Substitutions in a nanobody against the ribonuclease P protein

The target is the protein component of ribonuclease P from Alphaproteobacteria: MTEQALKLARITKRPDYLAVAGTRRKWVTPSFILQAMPGEGDSPPRAGFTVSKKVGKAVIRSRARRRLKEACRAILPQYGQAGWTYVLVGRPSSVEYDFVKMQADMKWALAKLHAGADLNSGKPQKTPQKSYKNRGNA

The starting binder is a nanobody, numbered sequentially like the target: EVQLVESGGGLVQPGRSLTLSCAASGFKVIENAMGWYRQAPGKQRELVAAIDDDDTKYADSVKGRFTISRDNAKNSIYLQMNSLRPEDTALYYCAALDMDESKIYWGQGTQVTVSS

Here is the predicted structure of the unmutated complex.
Amino acid sequence: MTEQALKLARITKRPDYLAVAGTRRKWVTPSFILQAMPGEGDSPPRAGFTVSKKVGKAVIRSRARRRLKEACRAILPQYGQAGWTYVLVGRPSSVEYDFVKMQADMKWALAKLHAGADLNSGKPQKTPQKSYKNRGNA
Amino acid sequence: EVQLVESGGGLVQPGRSLTLSCAASGFKVIENAMGWYRQAPGKQRELVAAIDDDDTKYADSVKGRFTISRDNAKNSIYLQMNSLRPEDTALYYCAALDMDESKIYWGQGTQVTVSS
């Protein structure tokens, strides 16, 4: 039997957005920021979308959000990881950035985050000894 | 200015309970997703629980033992921790997500130590 349609699964609840953001696993592209939270199981990848008020007025933010959703719909079913959850954060260029390039950037960002590239921490505070000293001992 | 102030940490014996509190200022807890993270020595910070309106989310390791709640009148969230285990020993952080900026605000943390 054919599985239900391969639509992009979505998160809409803010606790899920907090969970993804708190991983501090993100990749910055010219037209969006991709955040990722690893997961287990074989459910379809899920995605959420946020666009800051700094991007523009409501109609502009809605356009950015729609473009990010469409890019995700084209890319995530094939290049996303089962069980993983993603958040796309809109940037001012999300509104007009070349759509083919946006899709290519998304494939690249997914590859980087799946390989464990997470140097773009979202936490503003830095505690060098805490990061390395504690990481080496349980 | 957003500030999150945790309290309620301490030293407790295994099997006992503890309640953590986080008082927020600079925004309203009813309007934002909030939660608790913890970080044990040598480990990465991990989500413990998150809450927004009627929705909650828990780490698998604490399901059934921990309960997150909020009090909108006191602009605070809480973490009820039951059946504490030594592996729950960690620095517990209150966190709030600013959806508009995709930014997490963190408190300074409160230490929970579970030991005989």
């Amino acid at each position: 039997m054919t599985e239900q349609a391969l639509k992009l699964a979505r998160i809409t609840k803010r606790p899920d957005y907090l969970a993804v953001a708190g991983t501090r696993r993100k990749w910055v592209t010219p037209s969006f920021i991709l955040q990722a939270m690893p997961g287990e199981g074989d459910s379809p990848p899920r995605a959420g979308f946020t666009v800051s008020k700094k991007v523009g007025k409501a109609v502009i933010r809605s356009r950015a959000r729609r473009r990010l959703k469409e890019a995700c719909r084209a890319i995530l079913p094939q290049y996303g990881q089962a069980g993983w959850t993603y958040v796309l954060v809109g940037r001012p260029s999300s509104v007009e950035y070349d759509f083919v390039k946006m899709q290519a950037d998304m494939k690249w960002a997914l590859a980087k985050l799946h390989a464990g590239a997470d140097l773009n921490s979202g936490k503003p505070q830095k505690t060098p000894q805490k990061s390395y000293k504690n990481r080496g001992n349980a | 200015e957003v500030q999150l102030v945790e309290s309620g940490g301490g030293l407790v014996q295994p099997g006992r309970s503890l309640t953590l509190s986080c008082a927020a200022s600079g925004f309203k807890v009813i309007e934002n997703a909030m939660g608790w993270y913890r970080q044990a020595p040598g480990k990465q910070r991990e989500l413990v629980a998150a809450i927004d309106d009627d929705d909650t989310k828990y780490a698998d390791s604490v399901k059934g033992r921990f309960t997150i709640s909020r009090d909108n009148a006191k602009n605070s969230i809480y973490l009820q921790m039951n059946s504490l285990r030594p592996e729950d020993t960690a620095l517990y952080y209150c966190a709030a997500l600013d959806m508009d900026e995709s930014k997490i605000y963190w408190g300074q943390g409160t230490q929970v130590t579970v030991s005989s």

The complexes described here are computer models, and every binding outcome is predicted from them rather than measured.

The first design is D55→K + S102→T, and computed binding goes down from the start. In the binder's CDR2, D55 lies against target K13 and P15 and forms a salt bridge with K13. Lysine gives up the bridge and the proline contact and sets one positive charge beside another. In CDR3, T102 keeps the serine's contact with target V89 and adds S52. Repulsion is a plausible cost, but with two substitutions and a shifted pose the blame cannot be assigned. The starting sequence remains the incumbent, the best design so far and the parent of the next.

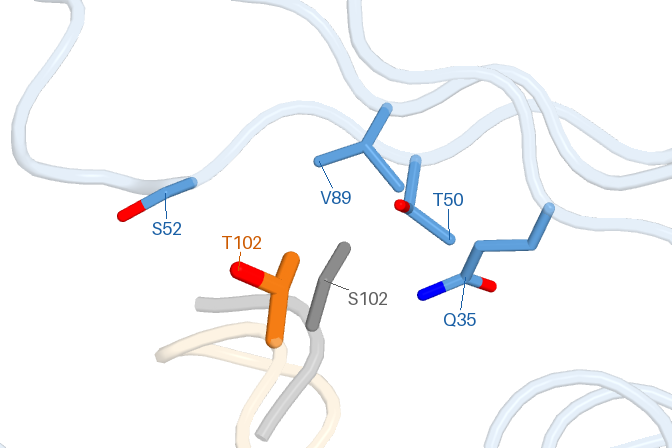
S102→T near target Q35, T50, S52 and V89, with the old side chain in gray, the new one in orange and target residues in blue. Dashes in these pictures mark polar contacts in a single prediction; some don't hold up in repeat predictions, and the text doesn't count them.

M99→F + D100→S, both in CDR3, comes out ahead in the prediction. M99 rests on target R14, Y17 and T50, and phenylalanine keeps the first two, offering a flat ring that may suit an arginine and a tyrosine. D100 has a salt bridge to target K53 and a hydrogen bond from its backbone to S52. Serine stays against K53 but exchanges these for a hydrogen bond between its main chain and the lysine's. Binder A33 also eases away from target R14. This design cannot tell us which substitution helps, and both pass into the new incumbent.

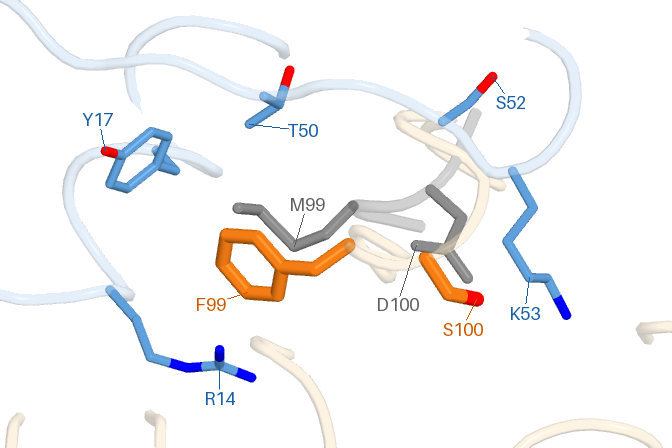
M99→F + D100→S with target R14, Y17, T50, S52 and K53.

A95→E + F99→V is predicted to be severely damaging. In the incumbent, A95 only grazes target L18, while F99 covers R14 and Y17. The variant cannot be placed reliably on the target, so there are no new contacts to read. Glutamate would bring bulk and charge toward a leucine, and valine probably lacks the reach of the ring; either could be responsible.

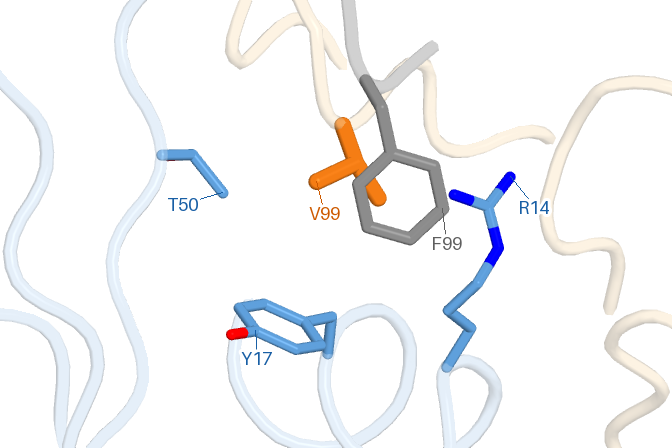
F99→V laid onto the incumbent's pose, with target R14, Y17 and T50.

With G35→V + E101→T, computed binding falls sharply, and again no trustworthy complex emerges. Binder G35 sits at the end of CDR1, just within reach of target L18, and in the incumbent E101 forms a salt bridge with target K53. The pair thus adds a branched side chain where there was none and removes a charge that complements the target. Neither substitution is kept.

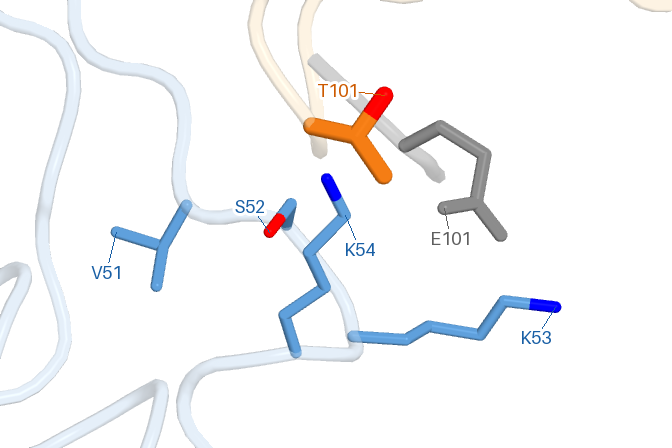
E101→T superimposed on the incumbent's pose, beside target V51, S52, K53 and K54.

G35→V alone is also strongly disfavored by the calculation. Even with E101 in place, the binder finds no convincing orientation, so valine is enough to produce a loss of this kind, and the effect of threonine at 101 stays unknown. The faint contact between G35 and target L18 may understate the glycine's role: having no side chain, it could be leaving the room that the leucine needs.

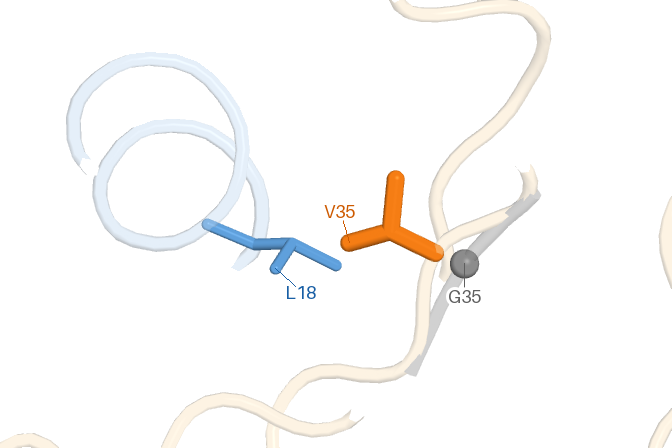
G35→V laid onto the incumbent's pose, next to target L18.

G35→M comes out far behind in the prediction. Methionine is unbranched and flexible, and can often bend into a space that excludes valine, yet it too gives no dependable pose. That suggests the difficulty near target L18 is added volume in general, beyond the branching of valine.

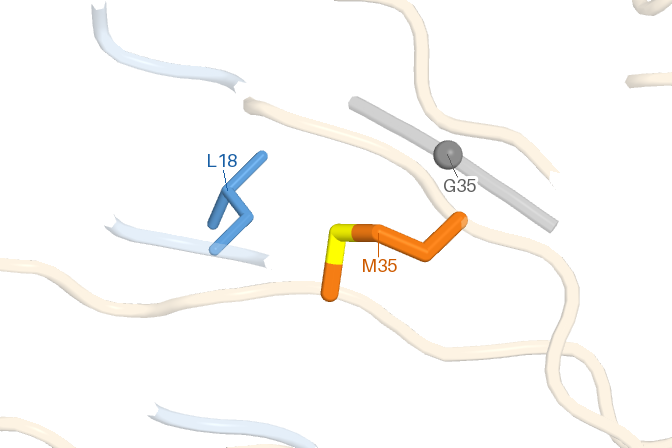
G35→M and target L18.

For A50→L + L97→K, the calculation shows a large drop in binding. A50 in CDR2 touches target P15, and L97 in CDR3 lies against Y17 and L18, so both make nonpolar contacts with the same target helix. The variant's geometry is too uncertain to interpret. Leucine may crowd the proline, and lysine would pay to bury its charge against a hydrophobic surface, but their effects are not separated here. The incumbent stands.

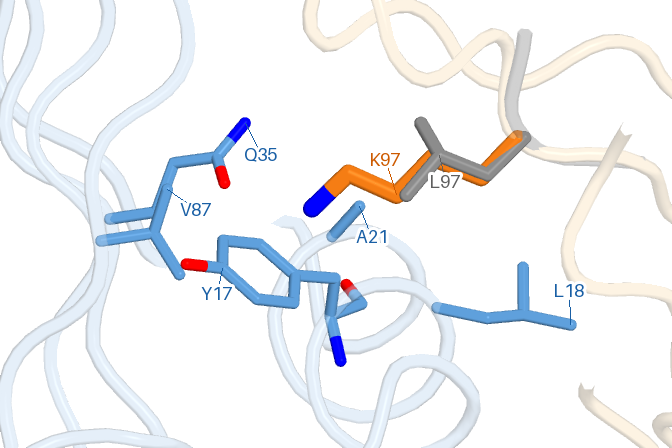
L97→K placed on the incumbent's pose, among target Y17, L18, A21, Q35 and V87.

G35→L sends computed binding steeply down. One might expect a leucine to pair well with target L18, but the glycine's light touch is replaced by no credible complex at all. Three hydrophobic side chains of different shapes now behave alike, which points to a lack of space at binder position 35.

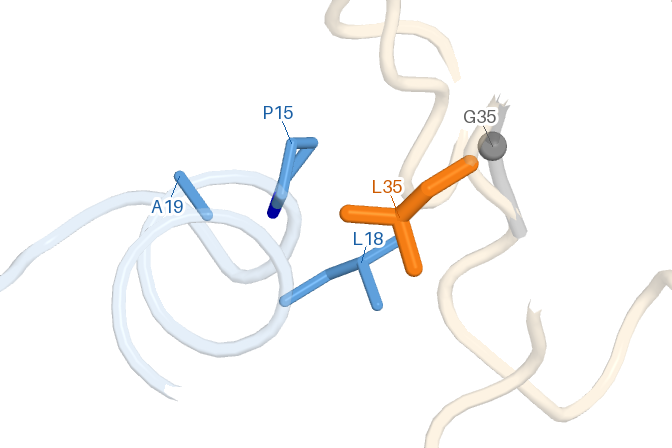
G35→L overlaid on the incumbent's pose, with target P15, L18 and A19.

A33→Y, in CDR1, is predicted to be highly damaging. The alanine brushes target R14, P15 and L18 without pressing on any of them, and the tyrosine variant has no well-defined docking position. The likely reading is that A33, like G35, faces the target helix across a narrow gap, where a large ring would hold the two proteins apart. Alanine stays.

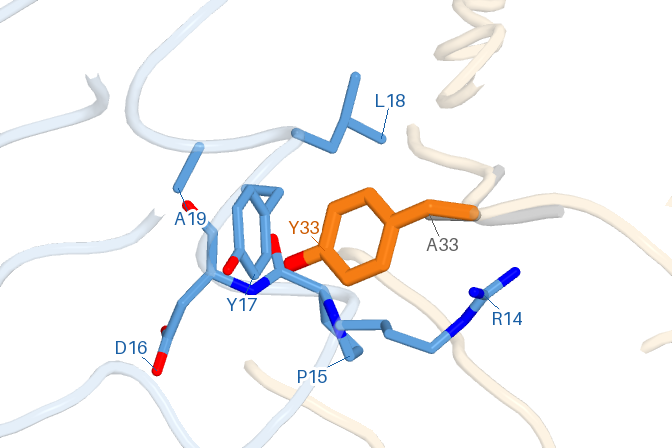
A33→Y laid onto the incumbent's pose, alongside target R14 through A19.

E31→D + S100→D is disfavored by the calculation. Binder residue 31 hydrogen-bonds to target R14 through its backbone, and shortening the side chain preserves that bond. At 100, aspartate recovers the salt bridge to target K53 but loses the main-chain hydrogen bond that serine makes with it. The backbone pairing may be worth more than the ion pair, though the substitution at 31 could also contribute. The incumbent is unchanged.

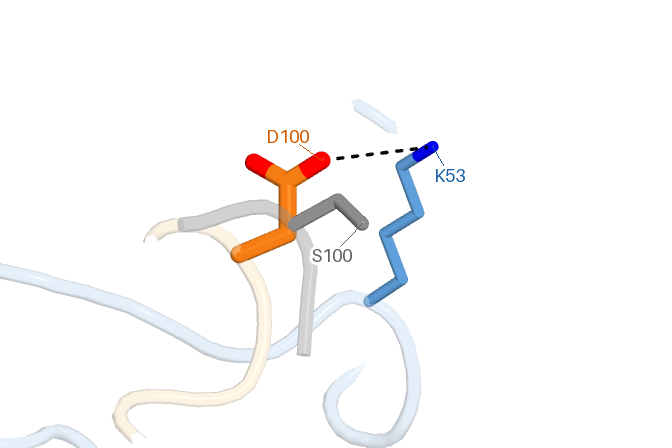
S100→D beside target K53.

D55→E comes out behind in the prediction. Both acids lie against target K13 and P15, and the longer glutamate also reaches the backbone of R14 with a hydrogen bond. Meanwhile, the bond from the backbone of binder E31 to R14 disappears. Since the charge is the same, the extra methylene seems to be the cost, perhaps because it disturbs the fit around that arginine. Aspartate is retained.

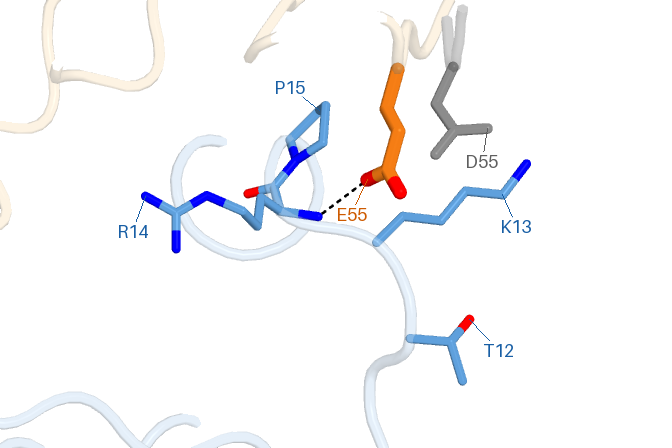
D55→E with target T12, K13, R14 and P15.

With E31→R, computed binding goes up. The glutamate's backbone hydrogen bond to target R14 gives way to a marginal contact, and nothing new appears, so the contacts do not explain the gain. Nor would simple charge matching suggest it, since the nearby target residue is itself an arginine. This design becomes the incumbent, carrying R31 along with F99 and S100.

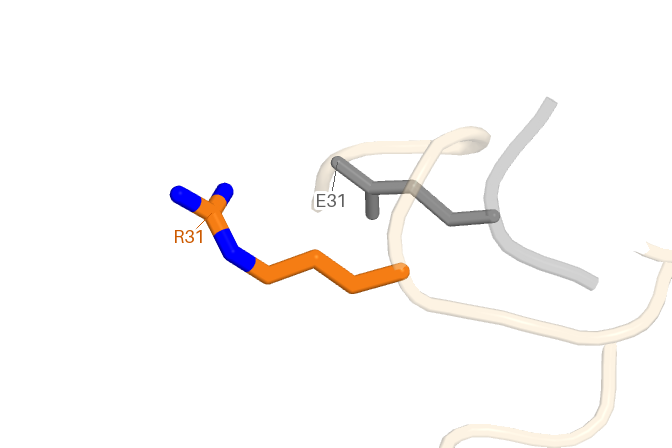
E31→R, with no target residue near enough to be drawn.

L97→F is predicted to be advantageous. Phenylalanine keeps the leucine's contacts with target Y17 and L18 and extends to A21, a turn further along the helix. Its neighbors adjust as well: framework Y37 now presses on target L18, and binder S102 contacts and hydrogen-bonds to target T50, which F99 touches in the incumbent's model but not in this one. The broader ring probably fills this nonpolar patch more completely, and F97 joins the incumbent.

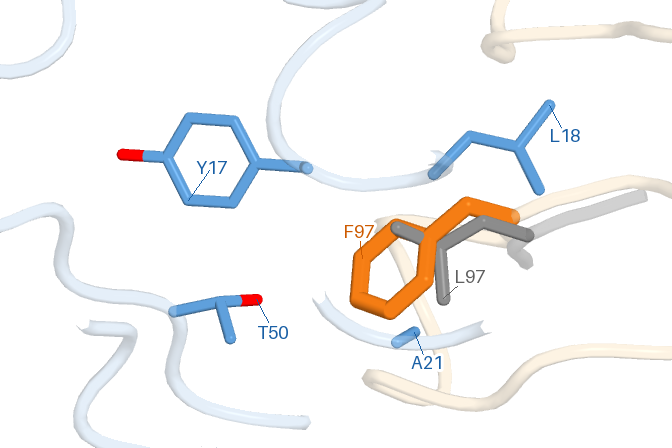
L97→F among target Y17, L18, A21 and T50.

D55→S is predicted to be tolerated, with binding about level. Serine stays against target K13 but lets go of P15. Binder K57 moves from target A19 to P15, binder Y37 loses its packing against L18, and target R14 gains a contact with binder A33 and a salt bridge with binder D53. These exchanges appear to cancel. A negative charge at 55 therefore seems dispensable here, and the results with glutamate and lysine fit a preference for a short side chain. With no gain, the incumbent keeps D55.

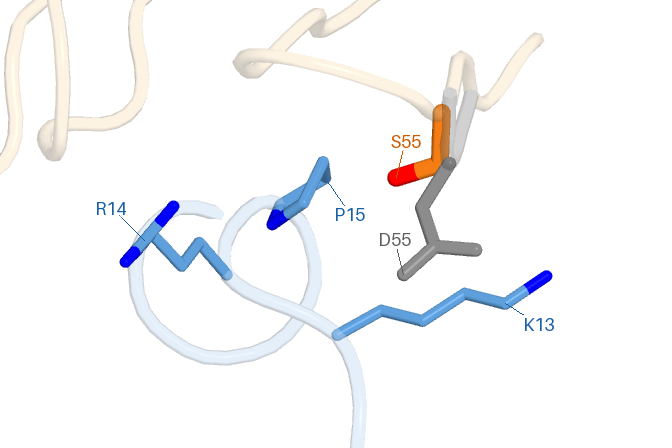
D55→S near target K13, R14 and P15.

F99→M, a return to the starting residue, lowers computed binding. Methionine touches the same target residues as the ring, R14 and Y17. The model even gains salt bridges from binder D53 to target R14 and from binder D55 to target K13, plus a contact between binder A33 and R14. The list of partners thus fails to explain the loss, and the rigid aromatic face may simply fit better. This single substitution supports keeping F99 in its own right, apart from S100.

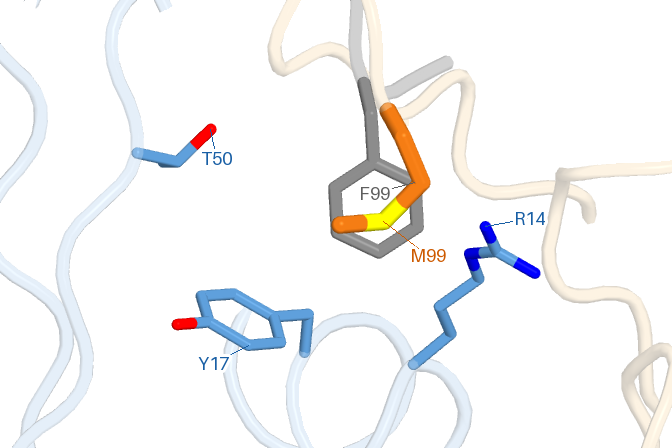
F99→M with target R14, Y17 and T50.

The calculation heavily disfavors F99→N. The ring's contacts with target R14 and Y17 have no counterpart to inspect, because the variant's placement is unreliable. Asparagine is small and polar, and presumably cannot cover that surface. Phenylalanine leads methionine at this position, while the designs with asparagine or valine trail badly, although valine comes only with a second substitution.

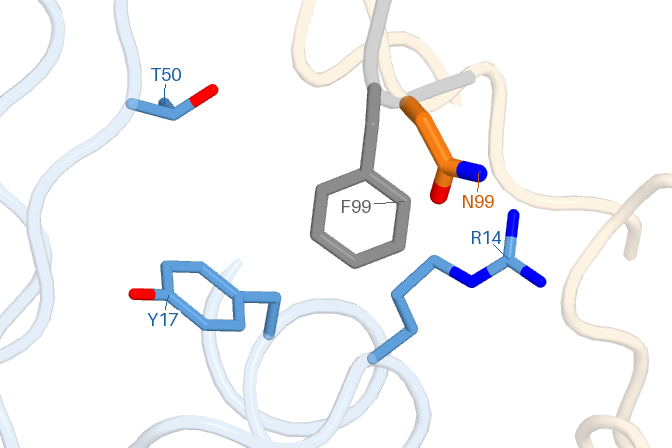
F99→N beside target R14, Y17 and T50.

A50→M falls far behind the incumbent in the prediction. Alanine sits against target P15, whereas methionine meets target Y79, K107 and W108 in a different pose altogether. Those contacts are best read as a sign of displacement: the long side chain probably cannot fit over the proline at the original site. The same crowding would account for the earlier design containing A50→L.

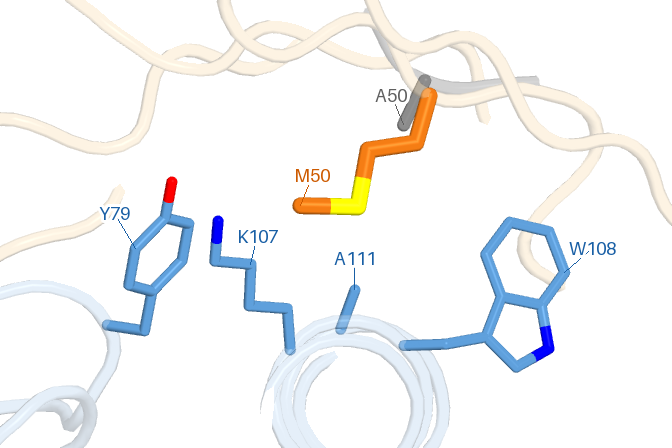
A50→M with the old binder laid onto the new pose, near target Y79, K107, W108 and A111.

The best design of the series is E31→R + L97→F + M99→F + D100→S, which has a confidently modeled interface and comes out far ahead of the start in predicted binding: EVQLVESGGGLVQPGRSLTLSCAASGFKVIRNAMGWYRQAPGKQRELVAAIDDDDTKYADSVKGRFTISRDNAKNSIYLQMNSLRPEDTALYYCAAFDFSESKIYWGQGTQVTVSS

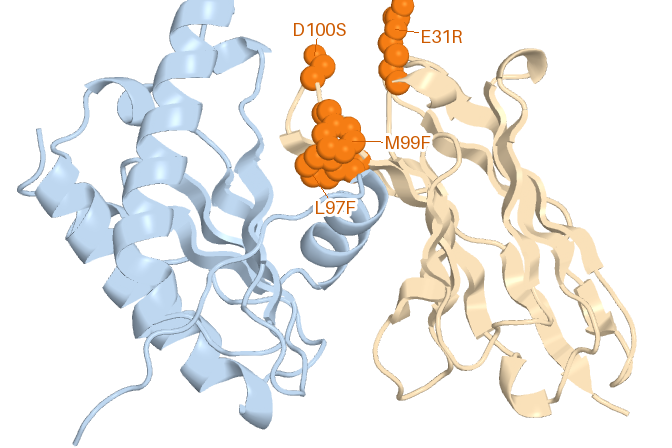
The whole final complex, with the target in pale blue, the binder in pale orange and the side chains that differ from the start as orange spheres.

Against this target, the predictions favor a binder that fits closely along the helix from R14 to G22, with aromatic side chains in CDR3. Binder F97 covers target Y17, L18 and A21, and binder F99 covers R14 and Y17, and single substitutions support phenylalanine at both. Binder Y37, L47, I104 and W106 complete that surface, while binder D52, K57 and E101 form salt bridges to target R14, D16 and K54, respectively; these roles rest on the modeled contacts, since none of those residues is varied alone.

Small polar residues appear to suit the neighboring target stretch from T50 to K53, where binder S100 and S102 make hydrogen bonds, though both positions are changed only in pairs. Arginine is favored over glutamate at binder position 31 for reasons the contacts leave open, and position 55 does best with a short residue, aspartate or serine. What the predictions most disfavor is bulk at binder A33, G35 and A50, where the helix seems to need room, and a small side chain at 99. Charges at 95 and 97 are also best avoided, on the weaker evidence of paired substitutions.